The surface covered by this 70-residue minibinder, on a DUF3016 domain-containing protein from Shewanella, consisted of an exposed β-strand and the loops and helical residues around it.

Target sequence: MATRAFILAGILATGSVMAADEKVENPVTQDGVVKITWQNPDKYSDIESTAERQSRFEQRAFDSMTENLAKLARKVLTHGEQMQMTVTNVDLAGDVRPTFGASASDIRVLKDIYPPKITFSYQITKGQQVIMSGEEELRDLNYLGGIQPRRQESFMYENQMLKHWFNKTITPRMEGTPPK

Starting binder: MLEGYEPLKAVKLGDDLYLVAARDLKNKRLYSVFLVDDGKPRIFASEDAEVYVDLDGDNIIVEERPYPDQ

Predicted starting complex, target first:
Amino acid sequence: MATRAFILAGILATGSVMAADEKVENPVTQDGVVKITWQNPDKYSDIESTAERQSRFEQRAFDSMTENLAKLARKVLTHGEQMQMTVTNVDLAGDVRPTFGASASDIRVLKDIYPPKITFSYQITKGQQVIMSGEEELRDLNYLGGIQPRRQESFMYENQMLKHWFNKTITPRMEGTPPK
Amino acid sequence: MLEGYEPLKAVKLGDDLYLVAARDLKNKRLYSVFLVDDGKPRIFASEDAEVYVDLDGDNIIVEERPYPDQ
């Protein structure tokens, strides 16, 4: 009896890897019409805190980027649209340097050779219909070259990069979408 | 005072511990960042770039801004 056990074994093998019950919690943030899943933050290239507890720093970063995108989306997704995003990598602007015992905390150095990078997929939905989707590997090689306030704002370079992408990629497409 | 440098900004990191950005008086394109521990400076970084030091919450930031004409 050469049954379809192959299909079950194939599914189980694939499902077993995917359903290995890995306790990697994928944090979810939501603000208005924007929902972001932060997949496996422990594997991100650089989301390192220099002084705060790591979980608190990550929460600040994720909330800041979600709020930034939500402010943009509020102006553009005005007809029942929603955005879902899955972030698979974050490389914060800069690089963390040790003080070698001179301070209890390390120092984040922002240089032009340490640009911010973020990797994600997204979709925009209206009800069950996917209106738009894509995948991005953003990097701002000139993130220090513009006119910037002297006062440091949390995650300003990451948020600037996301804003530029949204205005270039999302806004033009959604402005062409007929109202309901 | 850091001899040979113009101090521009200091950020307190702890008791008697400061991070100080300063401009080299002999070469005005060079900036140095000093860790000043109990009044004793040591160089953390020296850059051919404008340098800023700041805090973001508890996190310590050193930002190196490229000169506009490079």
């Amino acid at each position: 009896m050469a049954t379809r056990a192959f299909i079950l074994a194939g599914i189980l093998a694939t499902g077993s890897v995917m359903a290995a019950d890995e306790k990697v919690e994928n944090p979810v943030t939501q603000d208005g019409v924007v929902k972001i899943t932060w997949q496996n933050p422990d594997k991100y290239s650089d989301i390192e805190s220099t002084a705060e507890r790591q979980s608190r720093f990550e929460q600040r970063a994720f909330d800041s980027m979600t709020e930034n995108l939500a402010k943009l989306a509020r102006k553009v997704l005005t007809h029942g649209e929603q955005m879902q995003m899955t972030v698979t990598n974050v490389d914060l602007a800069g690089d963390v340097r040790p003080t070698f015992g001179a301070s209890a905390s390390d120092i984040r150095v922002l240089k032009d050779i340490y640009p911010p990078k973020i990797t994600f997929s997204y979709q925009i939905t209206k009800g069950q219909q996917v209106i738009m989707s894509g995948e991005e590997e953003l990097r701002d090689l000139n993130y220090l070259g513009g006119i910037q306030p002297r006062r440091q704002e949390s995650f300003m370079y990451e948020n600037q990069m996301l804003k530029h992408w949204f205005n270039k990629t999302i806004t033009p497409r959604m402005e062409g979408t007929p109202p309901k | 005072m850091l001899e040979g440098y113009e101090p521009l900004k200091a950020v307190k990191l702890g008791d008697d511990l400061y991070l100080v950005a300063a401009r080299d008086l002999k070469n005005k394109r060079l900036y140095s960042v000093f860790l000043v521990d109990d009044g004793k400076p040591r160089i953390f970084a020296s850059e051919d770039a404008e340098v800023y030091v700041d805090l973001d919450g508890d996190n310590i930031i050193v930002e190196e801004r490229p000169y506009p004409d490079q």

All structures here, and every gain, loss or tie in binding, were computed rather than measured.

At the start, binder strand 6 paired with the target strand, its I60, V62 and E64 making backbone hydrogen bonds with target R108 and L110. Binder N59 and R65 reached target loops at opposite ends of that pairing, and strand 5 ran alongside. Each candidate was made from and compared with the template, meaning the best design up to that point. All edits were in the binder.

Introduced into the starting binder, N59E/P66K gave a lower predicted affinity. Binder N59 had hydrogen-bonded with the target loop from S49 to E52 and rested against target F57, while P66, just past strand 6, lay on target L144. The candidate could not be placed reliably on the target. A glutamate near target E52 might have been repelled, but the effects of the two edits could not be separated.

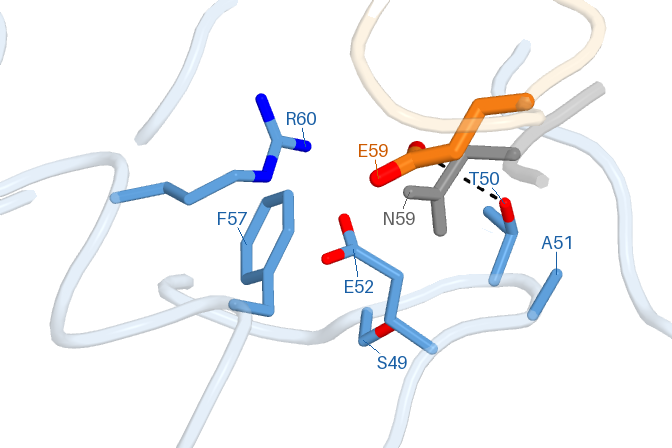
N59E near target S49 to E52, F57 and R60, with the old side chain gray, the new one orange and target residues blue, as in all close-ups. Here and below, any dashes link polar atoms that lie close in one sampled model; the discussion ignores those that don't recur across predictions.

There was reason to expect that I60P would weaken binding. Binder I60 had packed against target I107 and paired with the backbone of R108. Proline restricts the backbone and lacks an amide hydrogen, which often makes it awkward in a strand, but with no trustworthy pose the cause here stayed uncertain.

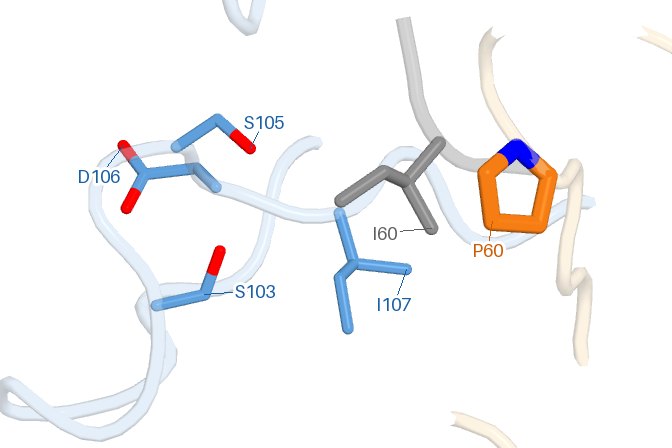
I60P laid onto the template's pose, near target S103, S105, D106 and I107.

Carrying I60H, the binder was predicted to bind worse than the template. Again no dependable complex emerged. A polar imidazole ring was plausibly a poorer neighbor for target I107 than the aliphatic side chain it replaced.

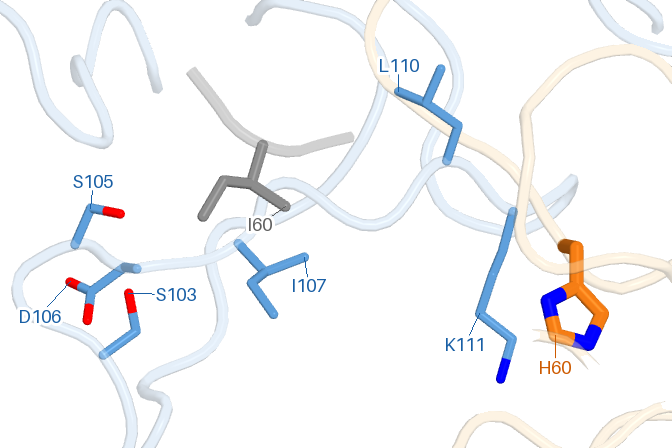
I60H laid onto the template's pose, with target D106, I107, L110 and K111.

Relative to the template, R65S seemed to disfavor complex formation. At the end of binder strand 6, R65 had hydrogen-bonded to the backbone of target L144 and leaned on Q148. Serine was probably too short to reach that loop, although the candidate's own contacts could not be established.

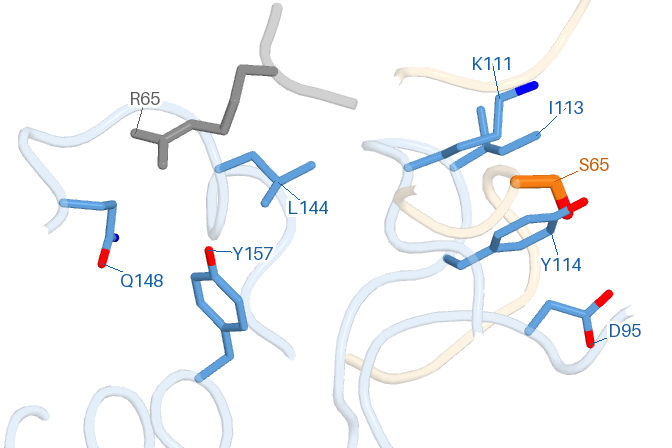
R65S laid onto the template's pose, with target K111, L144, Q148 and Y157.

Introduced together, Y52D/I60P reduced the modelled affinity. Binder Y52, on strand 5, had lain against target R150, and I60 against target I107. The new binding geometry was uncertain. Since I60P alone had already hurt this template, the result said little about the aspartate.

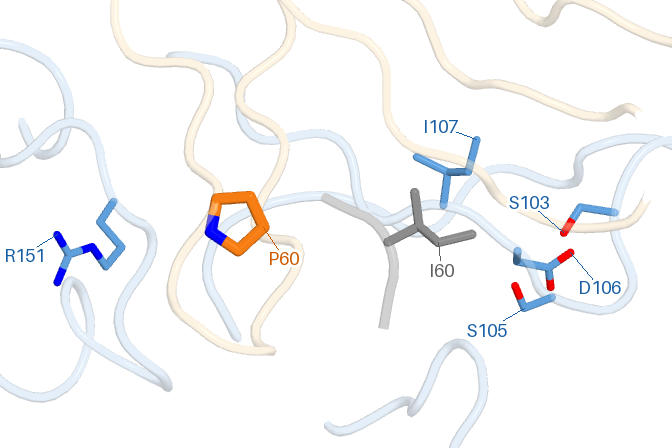
I60P from Y52D/I60P, laid onto the template's pose, with target D106, I107 and R151.

R42T/N59L was expected to make binding weaker. Binder R42, on strand 4, had only grazed target T99 and A102, whereas N59 had side-chain hydrogen bonds to the target's S49 to E52 loop that leucine could not supply. That made N59L the likelier cause, though there was no reliable pose to check.

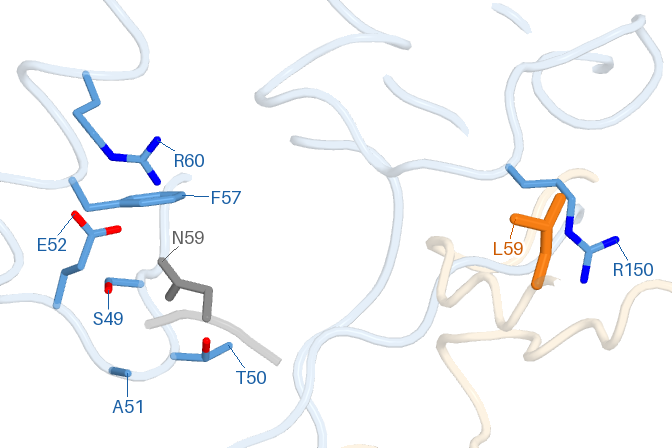
N59L laid onto the template's pose, near target S49 to E52 and F57.

With L13I/N59V, the binder bound less well than the template in the prediction. Binder L13, on strand 1, had been at the very fringe of target S103. Valine at binder position 59, like leucine, offered the polar target loop no side-chain hydrogen bonds, a possible explanation that the unsettled model could not confirm.

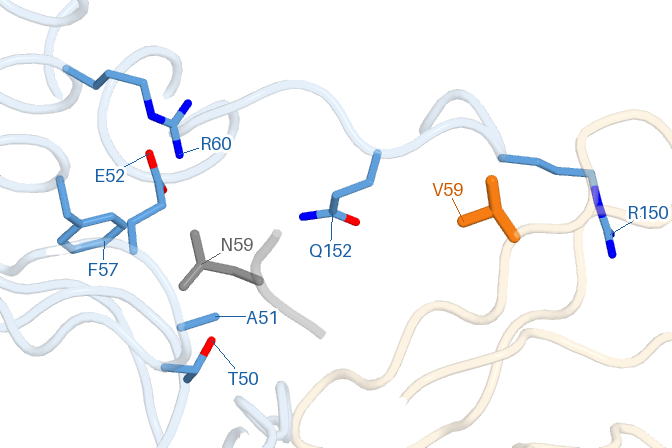
N59V laid onto the template's pose, near target T50, A51, E52 and F57.

Compared with the template, E50D/E63L appeared to work against complex formation. Binder E50, on strand 5, had no persistent target partner. E63, on strand 6, had lain against target L110, L144 and Y157 and hydrogen-bonded to that tyrosine. Leucine could offer packing but no polar tip, which may have mattered, though its placement remained unresolved.

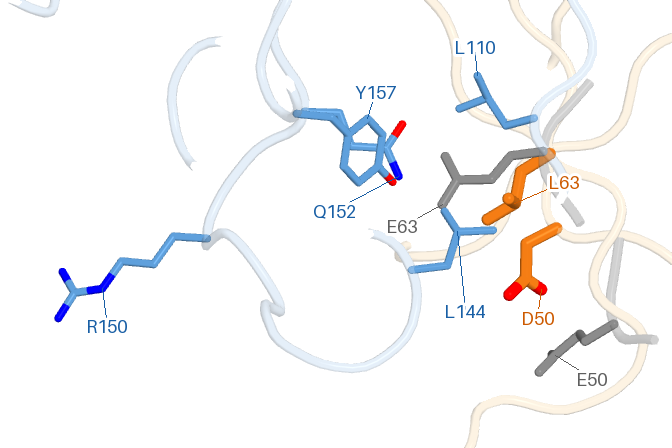
E50D/E63L with target L110, L144, R150, Q152 and Y157.

Introduced into the still unchanged starting binder, L13F/Y52D gave a greatly improved predicted affinity. Binder F13 packed against target S103, which leucine had hardly reached, and D52 kept contact with target R150 while adding a salt bridge to it. Fuller packing and charge pairing could each have helped. Binder N59 lost its hydrogen bond to the target T50 backbone and R65 its packing on target Q148, apparently an affordable price. This candidate became the template.

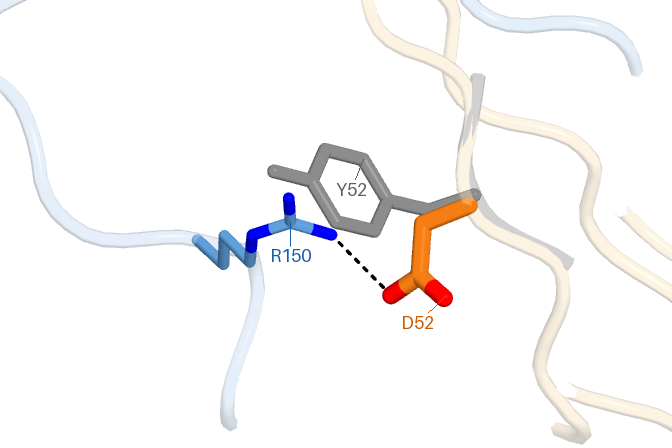
Y52D beside target R150.

There was reason to expect stronger binding from D54Y. On binder strand 5, D54 had formed a salt bridge with target R151. The tyrosine lay against target Q152 instead, and binder R65 regained its contact with target Q148. A broad ring seemingly suited this loop better than the charge pair, perhaps because water competes with exposed salt bridges. The edit was carried forward.

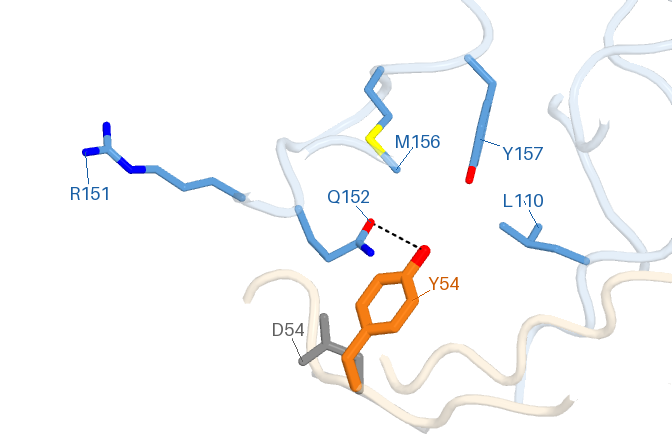
D54Y with target R151, Q152, M156 and Y157.

Carrying D56E/N59L, the binder was predicted to bind far worse than the template. Binder D56, on strand 5, had made a salt bridge with target R60 and a hydrogen bond to S154. Glutamate, despite its identical charge, kept only packing on S154. Binder L59 touched target T50 and F57 but lost the asparagine's hydrogen bonds to the A51 and E52 backbone, and binder V62 came away from target V109. Both edits removed polar contacts, so either could have contributed.

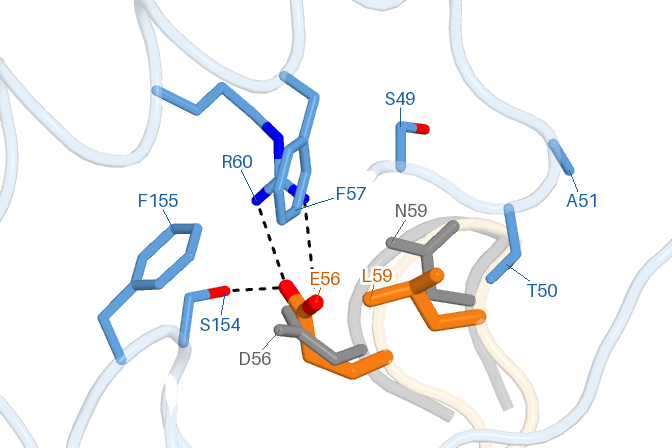
D56E/N59L with target T50, A51, F57, R60 and S154.

Relative to the template, D56L/E63R seemed to disfavor the complex strongly. Binder L56 rested on target Q152 and E153, without the aspartate's polar links. R63 still met target L110 and L144 but no longer Y157. The changes also spread along binder strand 6, where N59 let go of the target A51 and E52 backbone and I61 left target R108. That wider loosening may explain the size of the drop.

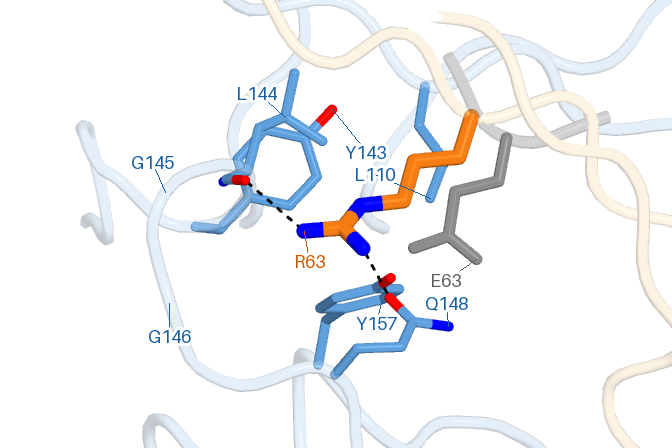
E63R with target L110, L144, Q148 and Y157.

Once introduced, D56Q/I60P improved the computed affinity. Binder Q56 gave up the salt bridge to target R60 but hydrogen-bonded to the E153 backbone and packed along E153 and S154, while binder D52 gained a hydrogen bond to target Q152. P60 retained both the packing on target I107 and the backbone bond to R108, which proline can accept through its carbonyl.

I60P had been unfavorable in the starting binder, so either the altered surroundings accommodated it or the glutamine outweighed its cost. Both edits entered the template.

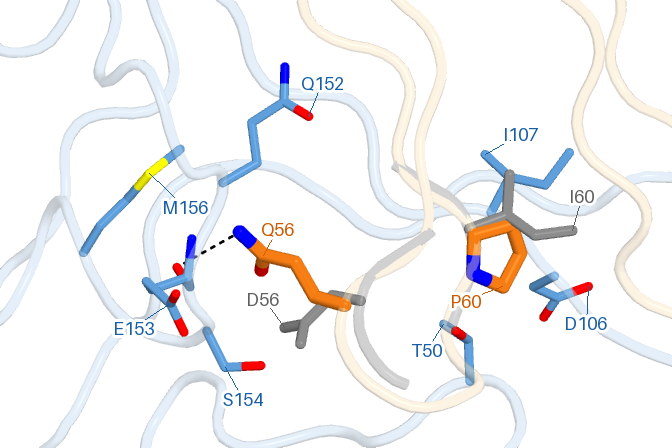
D56Q/I60P with target I107, Q152, E153 and S154.

D52R/V62L was expected to weaken binding. In this template, binder D52 hydrogen-bonded to target Q148 and Q152. Arginine kept Q148 and reached the P149 backbone but lost Q152. Binder L62 preserved the strand pairing, yet packed on target V109 rather than I107, and binder E64 lost its own contact with V109. The larger side chain may have fitted less well, though D52R could have shared the blame.

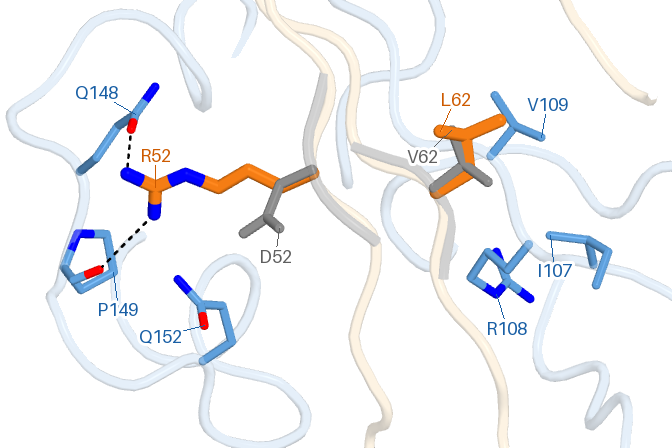
D52R/V62L with target I107, V109, Q148, P149 and Q152.

Carrying K9M/L17F, the binder was modelled to bind about as well as the template. Binder K9, on strand 1, had only brushed target Q152, and methionine found no lasting contact. On strand 2, F17 added target A104 to the existing contact with S103, and binder D58 gained a backbone hydrogen bond to target E52. These additions brought no clear benefit, and the template was retained.

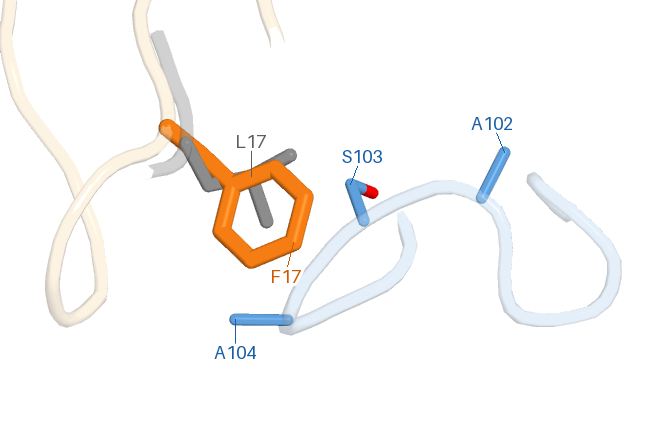
L17F beside target A102, S103 and A104.

Set against the template, V62Y seemed to make complex formation less favorable. The backbone bonds to target R108 and L110 survived, but tyrosine, like leucine, shifted from I107 to V109. Binder E64 lost its packing on target V109 and its salt bridge to K111, ending up near the like-charged target D112. Binder R65 lost its bond to the target L144 backbone. Extra bulk apparently disturbed the rest of the strand, and a new contact between binder F44 and target T99 did not compensate.

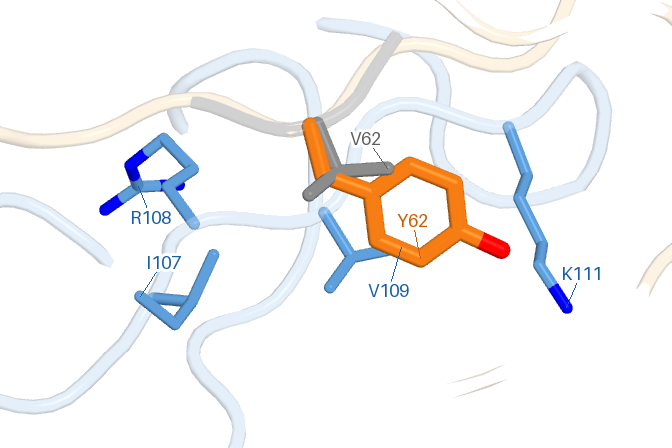
V62Y with target I107, R108, V109 and K111.

Introduced into the template, N59Y/V62Q severely compromised the predicted affinity. Binder N59 had hydrogen-bonded to target S49 and the A51 and E52 backbone, and V62 had covered target I107. No credible pose remained. A bulky ring at the loop and a polar group at a hydrophobic contact were both plausible causes.

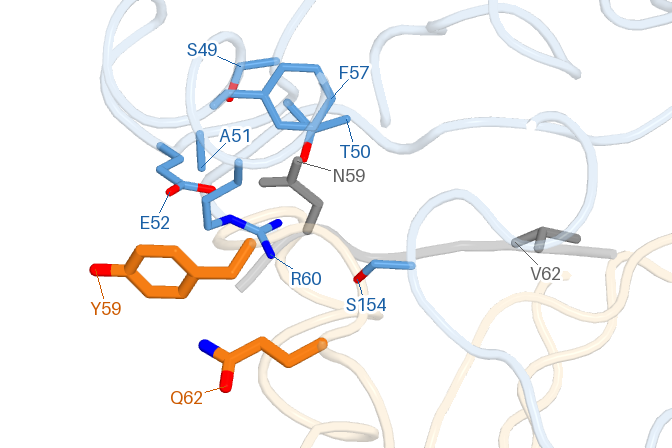
N59Y/V62Q with target S49 to E52, F57, R60 and S154.

There was reason to expect much weaker binding from R65L. In the template, binder R65 hydrogen-bonded to target Y157 and to the backbone of L144 and G146, while packing along L144 and Q148. The candidate could not be positioned with any certainty. As serine had also fared worse here, the site seemed to call for arginine's combination of reach and hydrogen-bond donors.

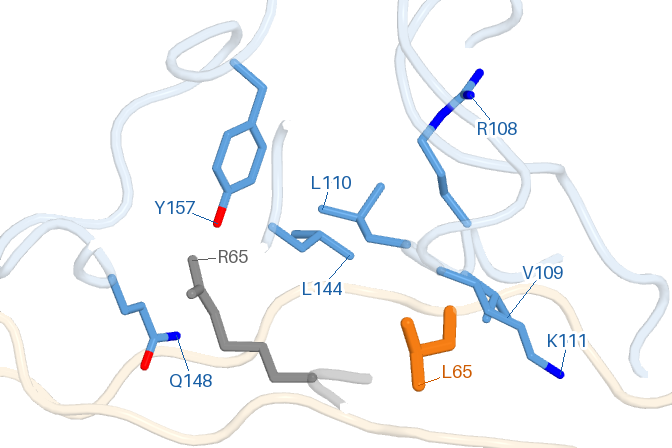
R65L laid onto the template's pose, with target L110, K111, L144, Q148 and Y157.

The best design overall carried L13F/Y52D/D54Y/D56Q/I60P. It was predicted to bind far better than the start, with a confidently modelled interface.

Its sequence: MLEGYEPLKAVKFGDDLYLVAARDLKNKRLYSVFLVDDGKPRIFASEDAEVDVYLQGDNPIVEERPYPDQ

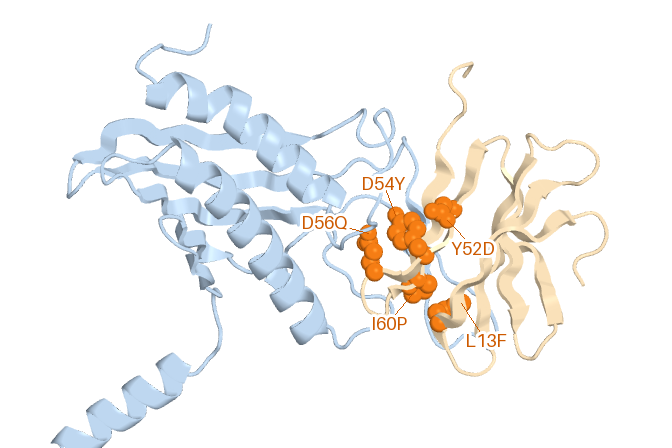
The whole final complex, with the target pale blue, the binder pale orange and side chains that differ from the start as orange spheres.

The predictions favored a binder whose strand 6 paired with target R108 and L110 through positions 60, 62 and 64, with I61 packed on those same residues and E64 bridging to target K111. They preferred a compact valine at binder position 62, against target I107, and arginine at 65 for the target's L144 to Q148 loop. Asparagine at 59 and glutamate at 63 also looked valuable as hydrogen-bonding side chains, though both were only changed alongside other edits.

On binder strand 5, the favored set facing target Q148 to S154 was aspartate at 52, tyrosine at 54 and glutamine at 56, joined by phenylalanine at 13 on strand 1. Of these, only the tyrosine's benefit was isolated. The predictions argued against larger side chains at 62, short or purely hydrophobic ones at 65, hydrophobic or acidic replacements at 59, and histidine at 60. Proline at 60 was favored only together with D56Q, in an already improved binder.